The site on this DUF4326 domain-containing protein mixes aromatic rings with acidic side chains, many of them on loops. A binder must cover the rings without stripping water from charges it cannot compensate. Here the binder is a nanobody, and numbering runs sequentially along each chain rather than by an antibody scheme. All structures and outcomes below are computed predictions, unverified by measurement.

Target: MPERIQLRRTKGWRKPAGAIVVARPTKWGNPFTVAGAIEAEYENPQRACVNHFRAWLEGADAYDDSYEIRGPRGRVNSYNRRWILEDLDELRGHDLACWCPLDQPCHADVLLEFANRGPLATTADPTPHERSKSDAALLPGRSRHDLPG

Starting nanobody, the initial running best: EVQLLESGGGEVQPGGSLRLSCAASGFTVSSYFMSWYRQAPGKQREWVSIIDLFGNTFYAESVKGRFTISRDNAKNTLYLQMSSLRAEDTAVYYCARLAPPSGGFTSSGAHTYWGQGTLVTVKP

A model of the two together, with the target as the first chain:
């Protein structure tokens, strides 16, 4: 059965062959960031990020289809739930790698579930769309000033 | 059409309690971040409380421990239970539907919808 694998930076560690990295900035990344959940003062920021990722992929109306996330070096990447869902078959049967400790919730667990459900029949393999834009709105947040997007 | 209709405001003595209601139509309250804001005369509108899709609740420091946000999904209604009211709680209270913000939560397509407001007056 496909499993979640924790990426390591330790000397000598190598990602197993066939495992797919699903961390940002790959197209599989979770746009609901731990930093954002901490700023919003969620009691369990890691769980909050995963819960929002799941609801997002399930099509909940509260969310837009696409989010733009600025990385630590200033590069902006787009994450789109429609593109993820269209490409899910790429993940089917593969172990999925992310930085999250294995005893913590991770969006990779959601991707494992979604990619490996249902019959083995889909062959579509569309080119991922990559879009960069910085027109984000900020969380109004408890007792914190909103950040510019 | 999205509509939010606040009710339950009125005059109350210090230390008193009120429950505000926000009847929503055109959408399901449990599918969105829902919020209460308030605006006192001559002041900027400020957030009071937020409830997310999963029932997590958040409060401004000034109301923490005195106010409780909740929702009734069967009635499609948001509530604010206010207790231990003080003169500084006097304001027009607004119900709002929010998009999730900040971090990975922001988007160009997000919109905030506001109700008309209900006045709460705490007598000196």
């Amino acid at each position: 059965m496909p499993e979640r694998i924790q990426l390591r930076r330790t000397k000598g560690w190598r990602k197993p062959a066939g495992a797919i990295v699903v961390a940002r900035p790959t197209k599989w990344g979770n746009p609901f960031t731990v930093a954002g959940a901490i700023e919003a003062e969620y009691e369990n920021p890691q769980r909050a990020c995963v819960n929002h990722f799941r609801a997002w992929l399930e099509g909940a109306d509260a969310y837009d289809d696409s989010y733009e996330i600025r990385g630590p070096r200033g590069r902006v990447n787009s994450y789109n739930r429609r593109w993820i869902l269209e490409d899910l078959d790429e993940l089917r049967g593969h172990d999925l790698a992310c930085w999250c400790p294995l005893d913590q919730p991770c969006h990779a667990d959601v991707l494992l579930e979604f990619a490996n459900r249902g019959p083995l029949a889909t062959t579509a393999d569309p080119t991922p769309h990559e879009r960069s834009k910085s027109d984000a709105a900020l969380l109004p947040g408890r007792s914190r000033h909103d950040l510019p997007g | 059409e999205v509509q939010l209709l606040e009710s339950g405001g009125g005059e109350v003595q210090p230390g008193g309690s009120l429950r505000l209601s926000c009847a929503a139509s055109g959408f399901t309250v449990s599918s969105y971040f829902m919020s209460w804001y308030r605006q006192a005369p001559g002041k900027q509108r400020e957030w009071v409380s937020i409830i997310d899709l999963f029932g997590n609740t958040f409060y401004a420091e000034s109301v923490k421990g005195r106010f409780t946000i909740s929702r009734d999904n069967a009635k499609n209604t948001l509530y604010l239970q206010m207790s231990s009211l003080r003169a500084e709680d006097t304001a027009v209270y607004y119900c709002a539907r929010l998009a999730p913000p900040s971090g990975g939560f922001t988007s160009s397509g997000a919109h905030t919808y506001w109700g008309q407001g209900t006045l709460v007056t705490v007598k000196p």

## Round 1: Positions 32 and 106

Q: Binder Tyr32 rests against target Asp61 and Ala62, while binder Thr106 has no stable partner. Does Y32P + T106A weaken binding?

A: Yes, it is predicted to, so the start stays. No reliable pose emerges. Proline may cost packing or distort CDR1, though neither substitution is tested alone.

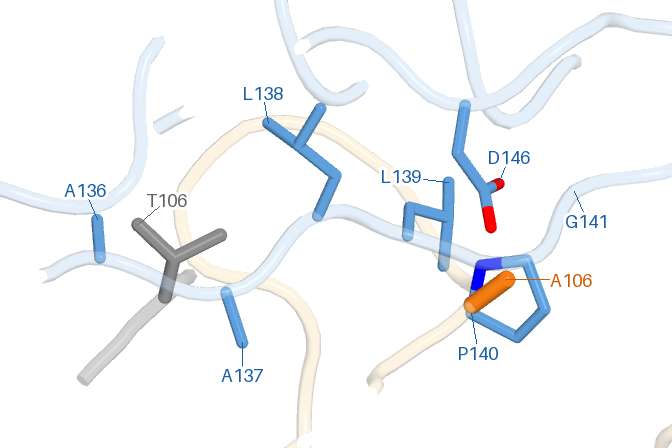
T106A near target Leu138 and Pro140, with the old side chain gray, the new one orange and target residues blue. Here and below, any dashes link polar atoms that lie close in one sampled model; some don't hold up in repeat predictions, and the text doesn't count them.

## Round 2: Positions 104 and 108

Q: In CDR3, Gly104 makes a backbone hydrogen bond with target Pro31, and binder Ser108 lacks lasting contact. Suppose G104W + S108G were introduced. What would happen to binding?

A: It would likely improve, and this becomes the running best. The pose shifts, and Trp104 nestles among target Phe32, Gly36, Ala37, Tyr42, Ala48, Cys49 and His52, hydrogen-bonding to the Thr33 backbone. Binder Phe105 leaves target His52, but burying the large indole plausibly outweighs that loss.

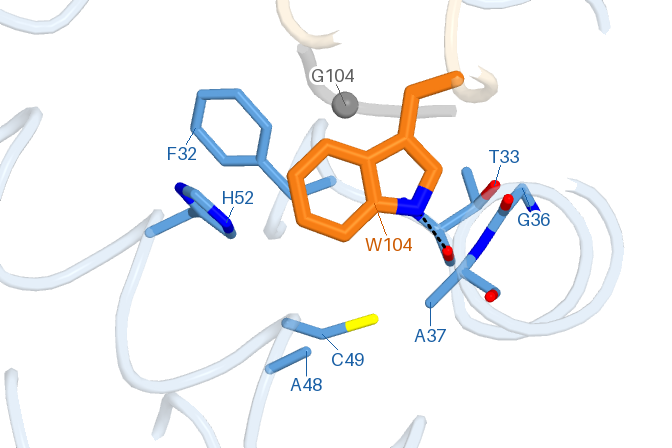
G104W with target Phe32, Thr33 and His52.

## Round 3: Positions 54 and 101

Q: Binder Phe54 lies on target Asn51 and His52, and binder Pro101 grazes target Tyr67. Does the F54L + P101M variant bind more tightly than the running best?

A: No, predicted binding is weaker. Both positions keep their partners, and binder Asp52 even gains a hydrogen bond to target His52, so the contacts leave the decline unexplained.

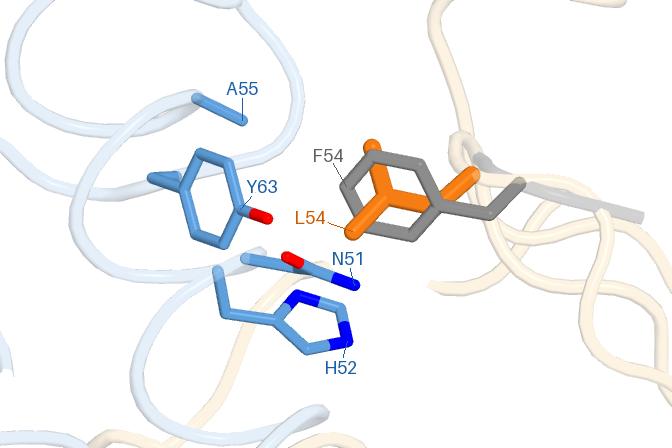
F54L with target Asn51, His52 and Ala55.

## Round 4: Positions 32 and 56

Q: Binder Tyr32 meets target Asp61 and Ala62, and Asn56 in CDR2 meets target Tyr42. Could you check whether Y32H + N56W makes a better binder?

A: It is predicted to make a far poorer one. The same partners remain, but the pose shifts. Tryptophan may crowd this spot, or histidine may cover the target loop less well.

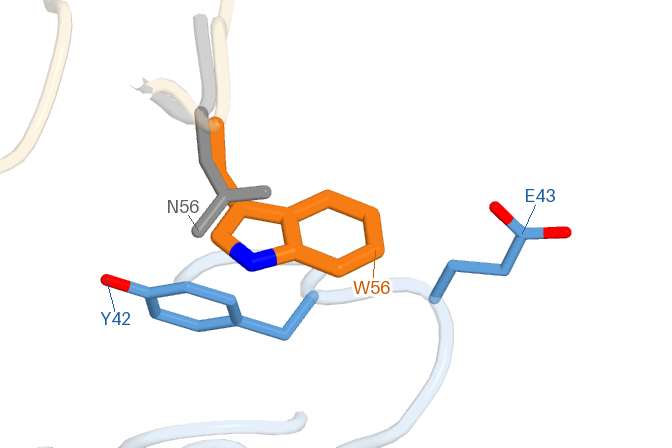
N56W with target Tyr42 and Glu43.

## Round 5: Positions 32 and 33

Q: In CDR1, Tyr32 covers target Asp61 and Ala62, and neighboring Phe33 covers target His52 and Ala62. What does Y32R + F33M do to recognition?

A: Modelled recognition suffers badly, with no dependable pose. Two flexible chains probably cannot replace the rigid surface of two rings.

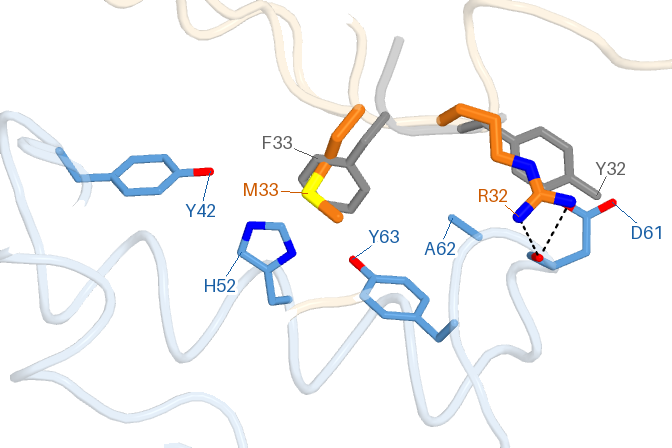
Y32R + F33M with target His52, Asp61 and Ala62.

## Round 6: Positions 58 and 101

Q: Binder Phe58 leans on target Tyr42, and binder Pro101 brushes target Tyr67. How would F58Y + P101L change the interaction?

A: It would likely weaken it greatly, and the binder cannot be placed with confidence. The added hydroxyl may fit poorly, or losing proline may loosen CDR3.

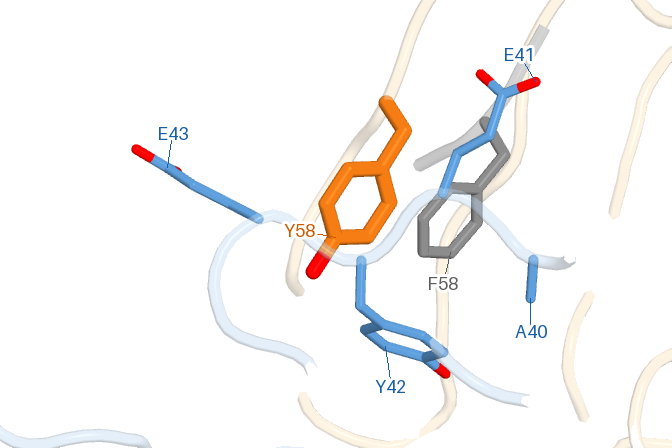
F58Y with target Glu41 and Tyr42.

## Round 7: Positions 103 and 109

Q: Binder Gly103 skims target Gly36, and binder Gly109 has no regular partner. Does G103L + G109L weaken binding?

A: No, predicted binding looks unaffected, and the running best stands. Neither leucine settles against the target, so their hydrophobic surface presumably goes unused.

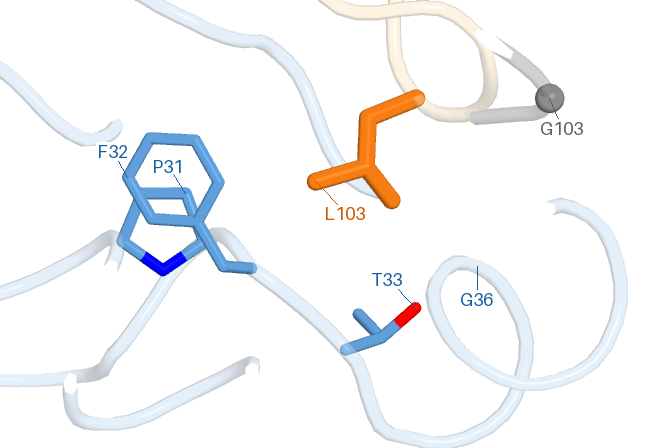
G103L with target Pro31, Phe32 and Gly36.

## Round 8: Positions 52 and 58

Q: Binder Asp52 hydrogen-bonds to target Tyr42 and touches target His52, while binder Phe58 presses on the same tyrosine. Suppose D52G + F58V were introduced. What would happen?

A: Binding would probably weaken sharply. No trustworthy pose results, perhaps because the hydrogen-bonding carboxylate and the ring beside target Tyr42 disappear together.

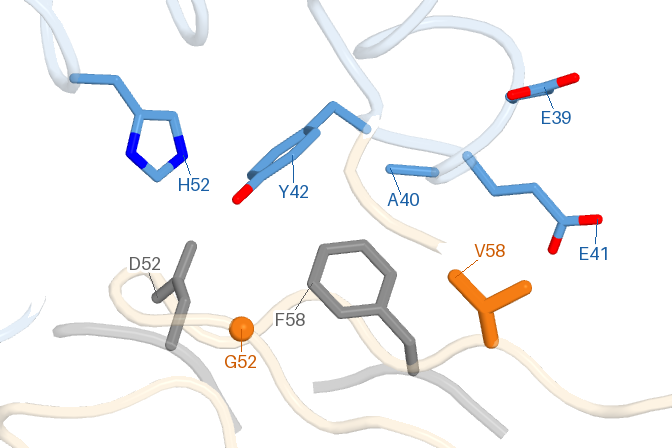
D52G + F58V with target Glu41, Tyr42 and His52.

## Round 9: Positions 100 and 104

Q: Binder Pro100 now lacks a steady partner, while binder Trp104 lies among target Phe32, Tyr42, His52 and their neighbors. Does P100Y + W104G bind more tightly than the running best?

A: Yes, it is predicted to, and both substitutions carry forward. In a shifted pose, Gly104 makes no lasting contact, but Tyr100 fits against target Phe32, His52, Tyr63 and Tyr67, with a backbone-to-backbone hydrogen bond to Ala62. Reaching this aromatic cluster from position 100 apparently more than repays the lost tryptophan.

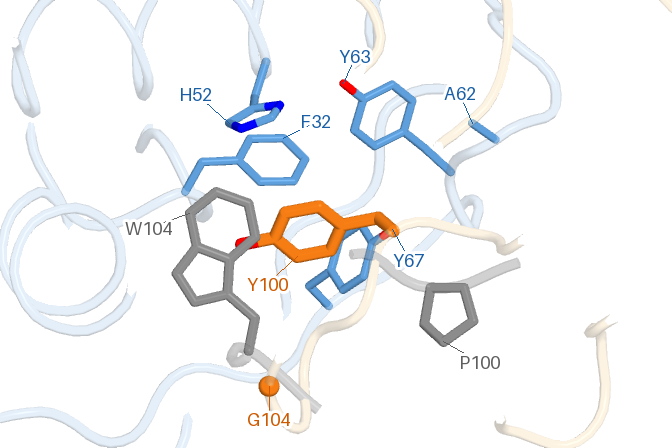
P100Y + W104G with target Phe32, His52, Tyr63 and Tyr67.

## Round 10: Positions 53 and 103

Q: Leu53 in CDR2 touches target Ala62 and Tyr63, and binder Gly103 has no settled contact. Would you judge L53I + G103D a better binder than the running best?

A: Yes, it is the better binder by prediction, and it takes over. Ile53 retains only target Tyr63, and binder Asp103 finds no stable partner, so the contacts do not account for the gain.

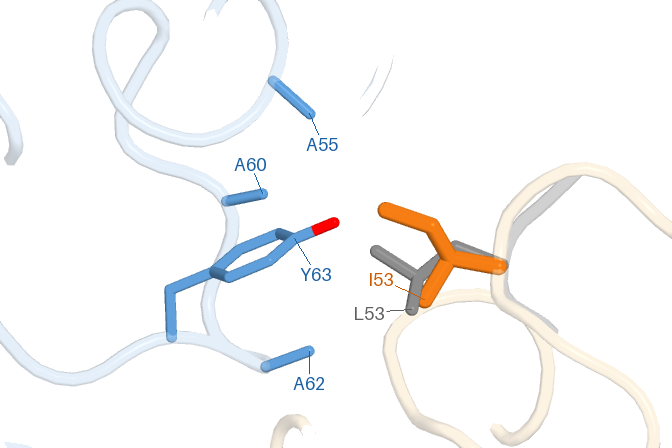
L53I with target Ala62 and Tyr63.

## Round 11: Positions 31 and 100

Q: Binder Ser31 lightly touches target Asp61 and Ala62, while binder Tyr100 occupies the aromatic cluster. Can you help me understand how S31T + Y100P affects recognition?

A: Predicted recognition suffers severely, and the pose is different. Thr31 keeps the faint contacts, but Pro100 reaches only target Tyr63. Losing the ring is the likelier cause.

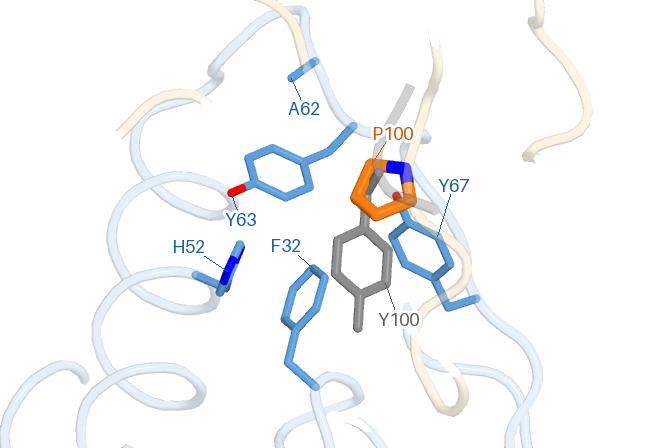
Y100P with target Phe32, His52, Tyr63 and Tyr67.

## Round 12: Positions 100 and 102

Q: Binder Tyr100 contacts target Phe32, His52, Tyr63 and Tyr67, whereas binder Ser102 holds nothing steadily. How would Y100E + S102P change the interaction?

A: It would likely weaken it greatly. The pose shifts, Glu100 forms a salt bridge with target Arg142, and binder Pro102 meets target Phe32 and Tyr67. These contacts seem a poor exchange for a well-packed ring.

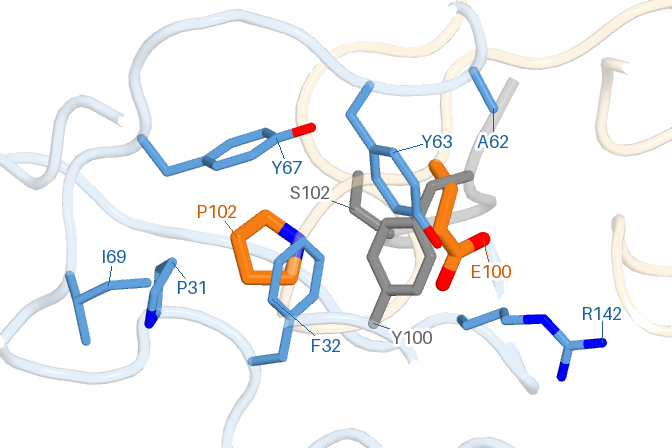
Y100E + S102P with target Phe32, Tyr67 and Arg142.

## Round 13: Positions 52 and 105

Q: Binder Asp52 hydrogen-bonds to target Tyr42, and binder Phe105 covers target Ala40 and Tyr42. Does D52E + F105L weaken binding?

A: Yes, a large loss is predicted. Glu52 keeps the hydrogen bond and lies against the tyrosine, but the pose shifts, Leu105 disengages, and binder Asn56 loses target Tyr42. The longer acid or the missing ring may unsettle this patch.

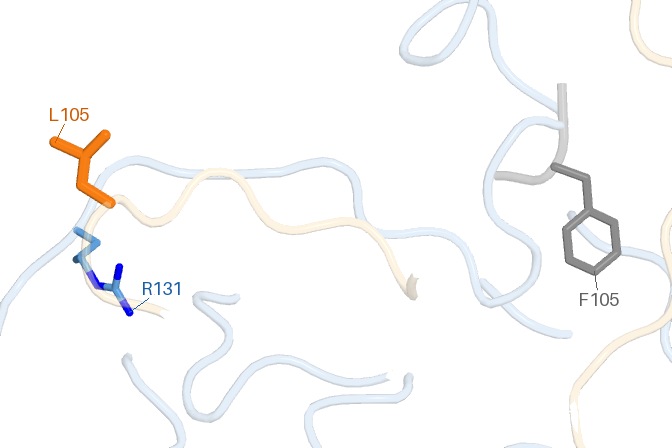
F105L with target Arg131.

## Round 14: Positions 26 and 52

Q: Gly26 in CDR1 has no consistent contact, while binder Asp52 bonds to target Tyr42. Suppose G26W + D52W were introduced. How would binding respond?

A: It would probably fall steeply, and no convincing pose appears. Trp52 removes the carboxylate and may be too bulky, although Trp26 could also strain its loop.

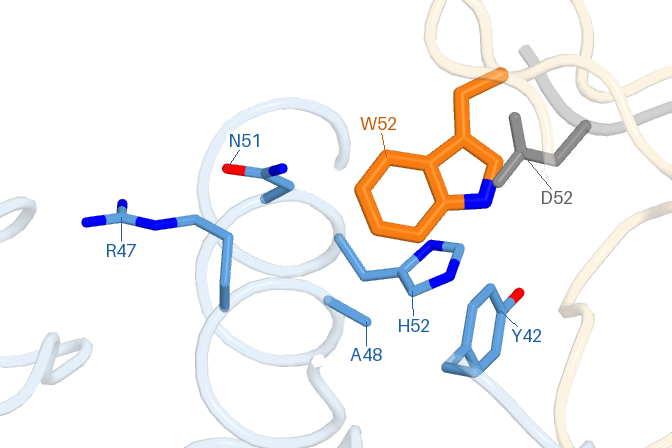
D52W with target Tyr42, Ala48 and His52.

## Round 15: Positions 32 and 103

Q: Binder Tyr32 sits on target Asp61 and Ala62, and binder Asp103 lacks a fixed partner. Does Y32N + D103Q bind more tightly than the running best?

A: No, computed binding is far weaker. Asn32 only grazes those target residues, and Gln103 remains unengaged. Asparagine is plausibly too small to cover the loop.

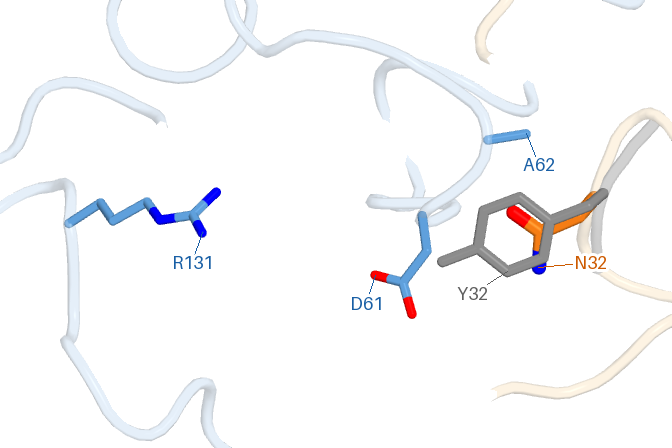
Y32N with target Asp61 and Ala62.

## Round 16: Positions 32 and 100

Q: Binder Tyr32 covers target Asp61 and Ala62, and binder Tyr100 engages the aromatic cluster. Could you check whether Y32F + Y100T is the better binder?

A: It is expected to be much poorer. In a different pose, binder Phe32 keeps its partners, while Thr100 touches target Ala62 and Tyr63 and hydrogen-bonds to Tyr67. It misses target Phe32 and His52, a likely cost, though the hydroxyl lost at binder position 32 may also matter.

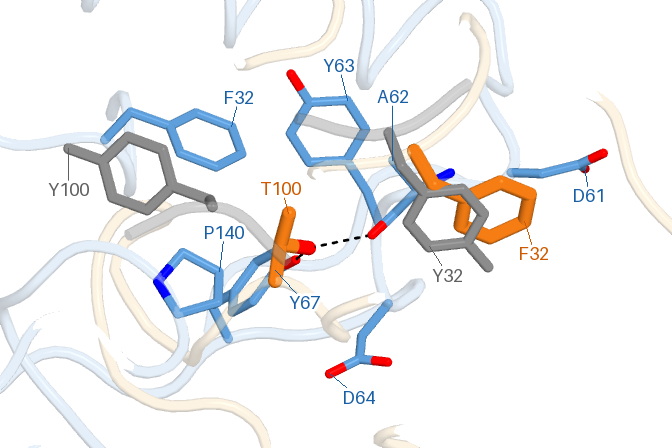
Y32F + Y100T with target Asp61, Ala62, Tyr63 and Tyr67.

## Round 17: Positions 54 and 58

Q: Binder Phe54 lies along the target's helical Asn51, His52 and Ala55, and binder Phe58 meets target Glu41 and Tyr42. What does F54Y + F58G do to recognition?

A: Modelled recognition suffers greatly, leaving the pose uncertain. Glycine removes a packing surface, and the hydroxyl of Tyr54 may be costly to bury. Either could be responsible.

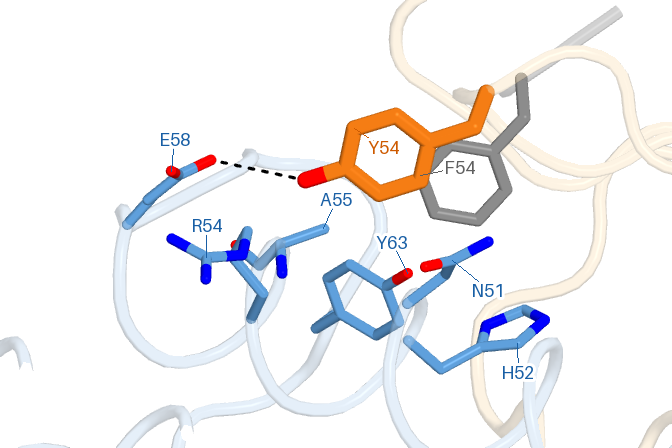
F54Y with target Asn51, His52 and Ala55.

## What this target asks of a binder

The best design comes from round 10. It carries L53I + P100Y + G103D + S108G, has a confidently modelled interface, and is predicted to bind far better than the start.

Its sequence: EVQLLESGGGEVQPGGSLRLSCAASGFTVSSYFMSWYRQAPGKQREWVSIIDIFGNTFYAESVKGRFTISRDNAKNTLYLQMSSLRAEDTAVYYCARLAYPSDGFTSGGAHTYWGQGTLVTVKP

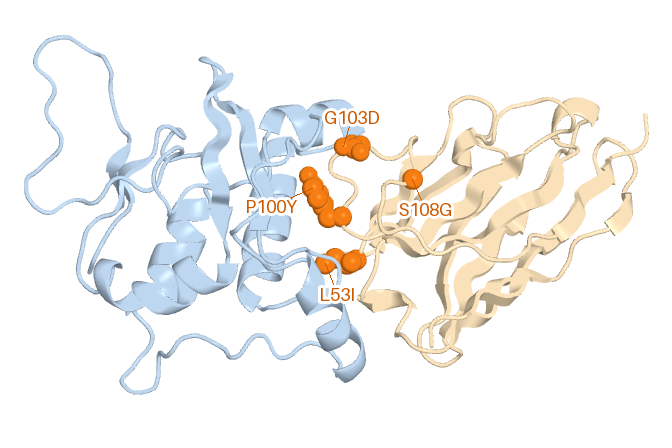
The final complex, with the target pale blue, the binder pale orange and side chains that differ from the start as orange spheres.

The predictions favor a CDR3 ring against target Phe32 and His52. The design with Tyr100, which also reaches target Tyr63 and Tyr67, outranks the one with Trp104. In CDR1 they favor Tyr32 over target Asp61 and Ala62, with binder Phe33 against target His52. CDR2 adds hydrophobic cover, with Ile53 on target Tyr63 and binder Phe54 on the helix.

Around target Tyr42, the favored arrangement is a short hydrogen-bonding acid, binder Asp52, supported by binder Asn56, Phe58 and Phe105. Framework Lys64 forms a salt bridge with target Glu41 alongside.

Because the substitutions come in pairs, these individual preferences remain inferences. Still, the predictions argue against replacing the interface rings with small or flexible side chains, enlarging binder positions 52 and 56, or assuming that phenylalanine and tyrosine are interchangeable.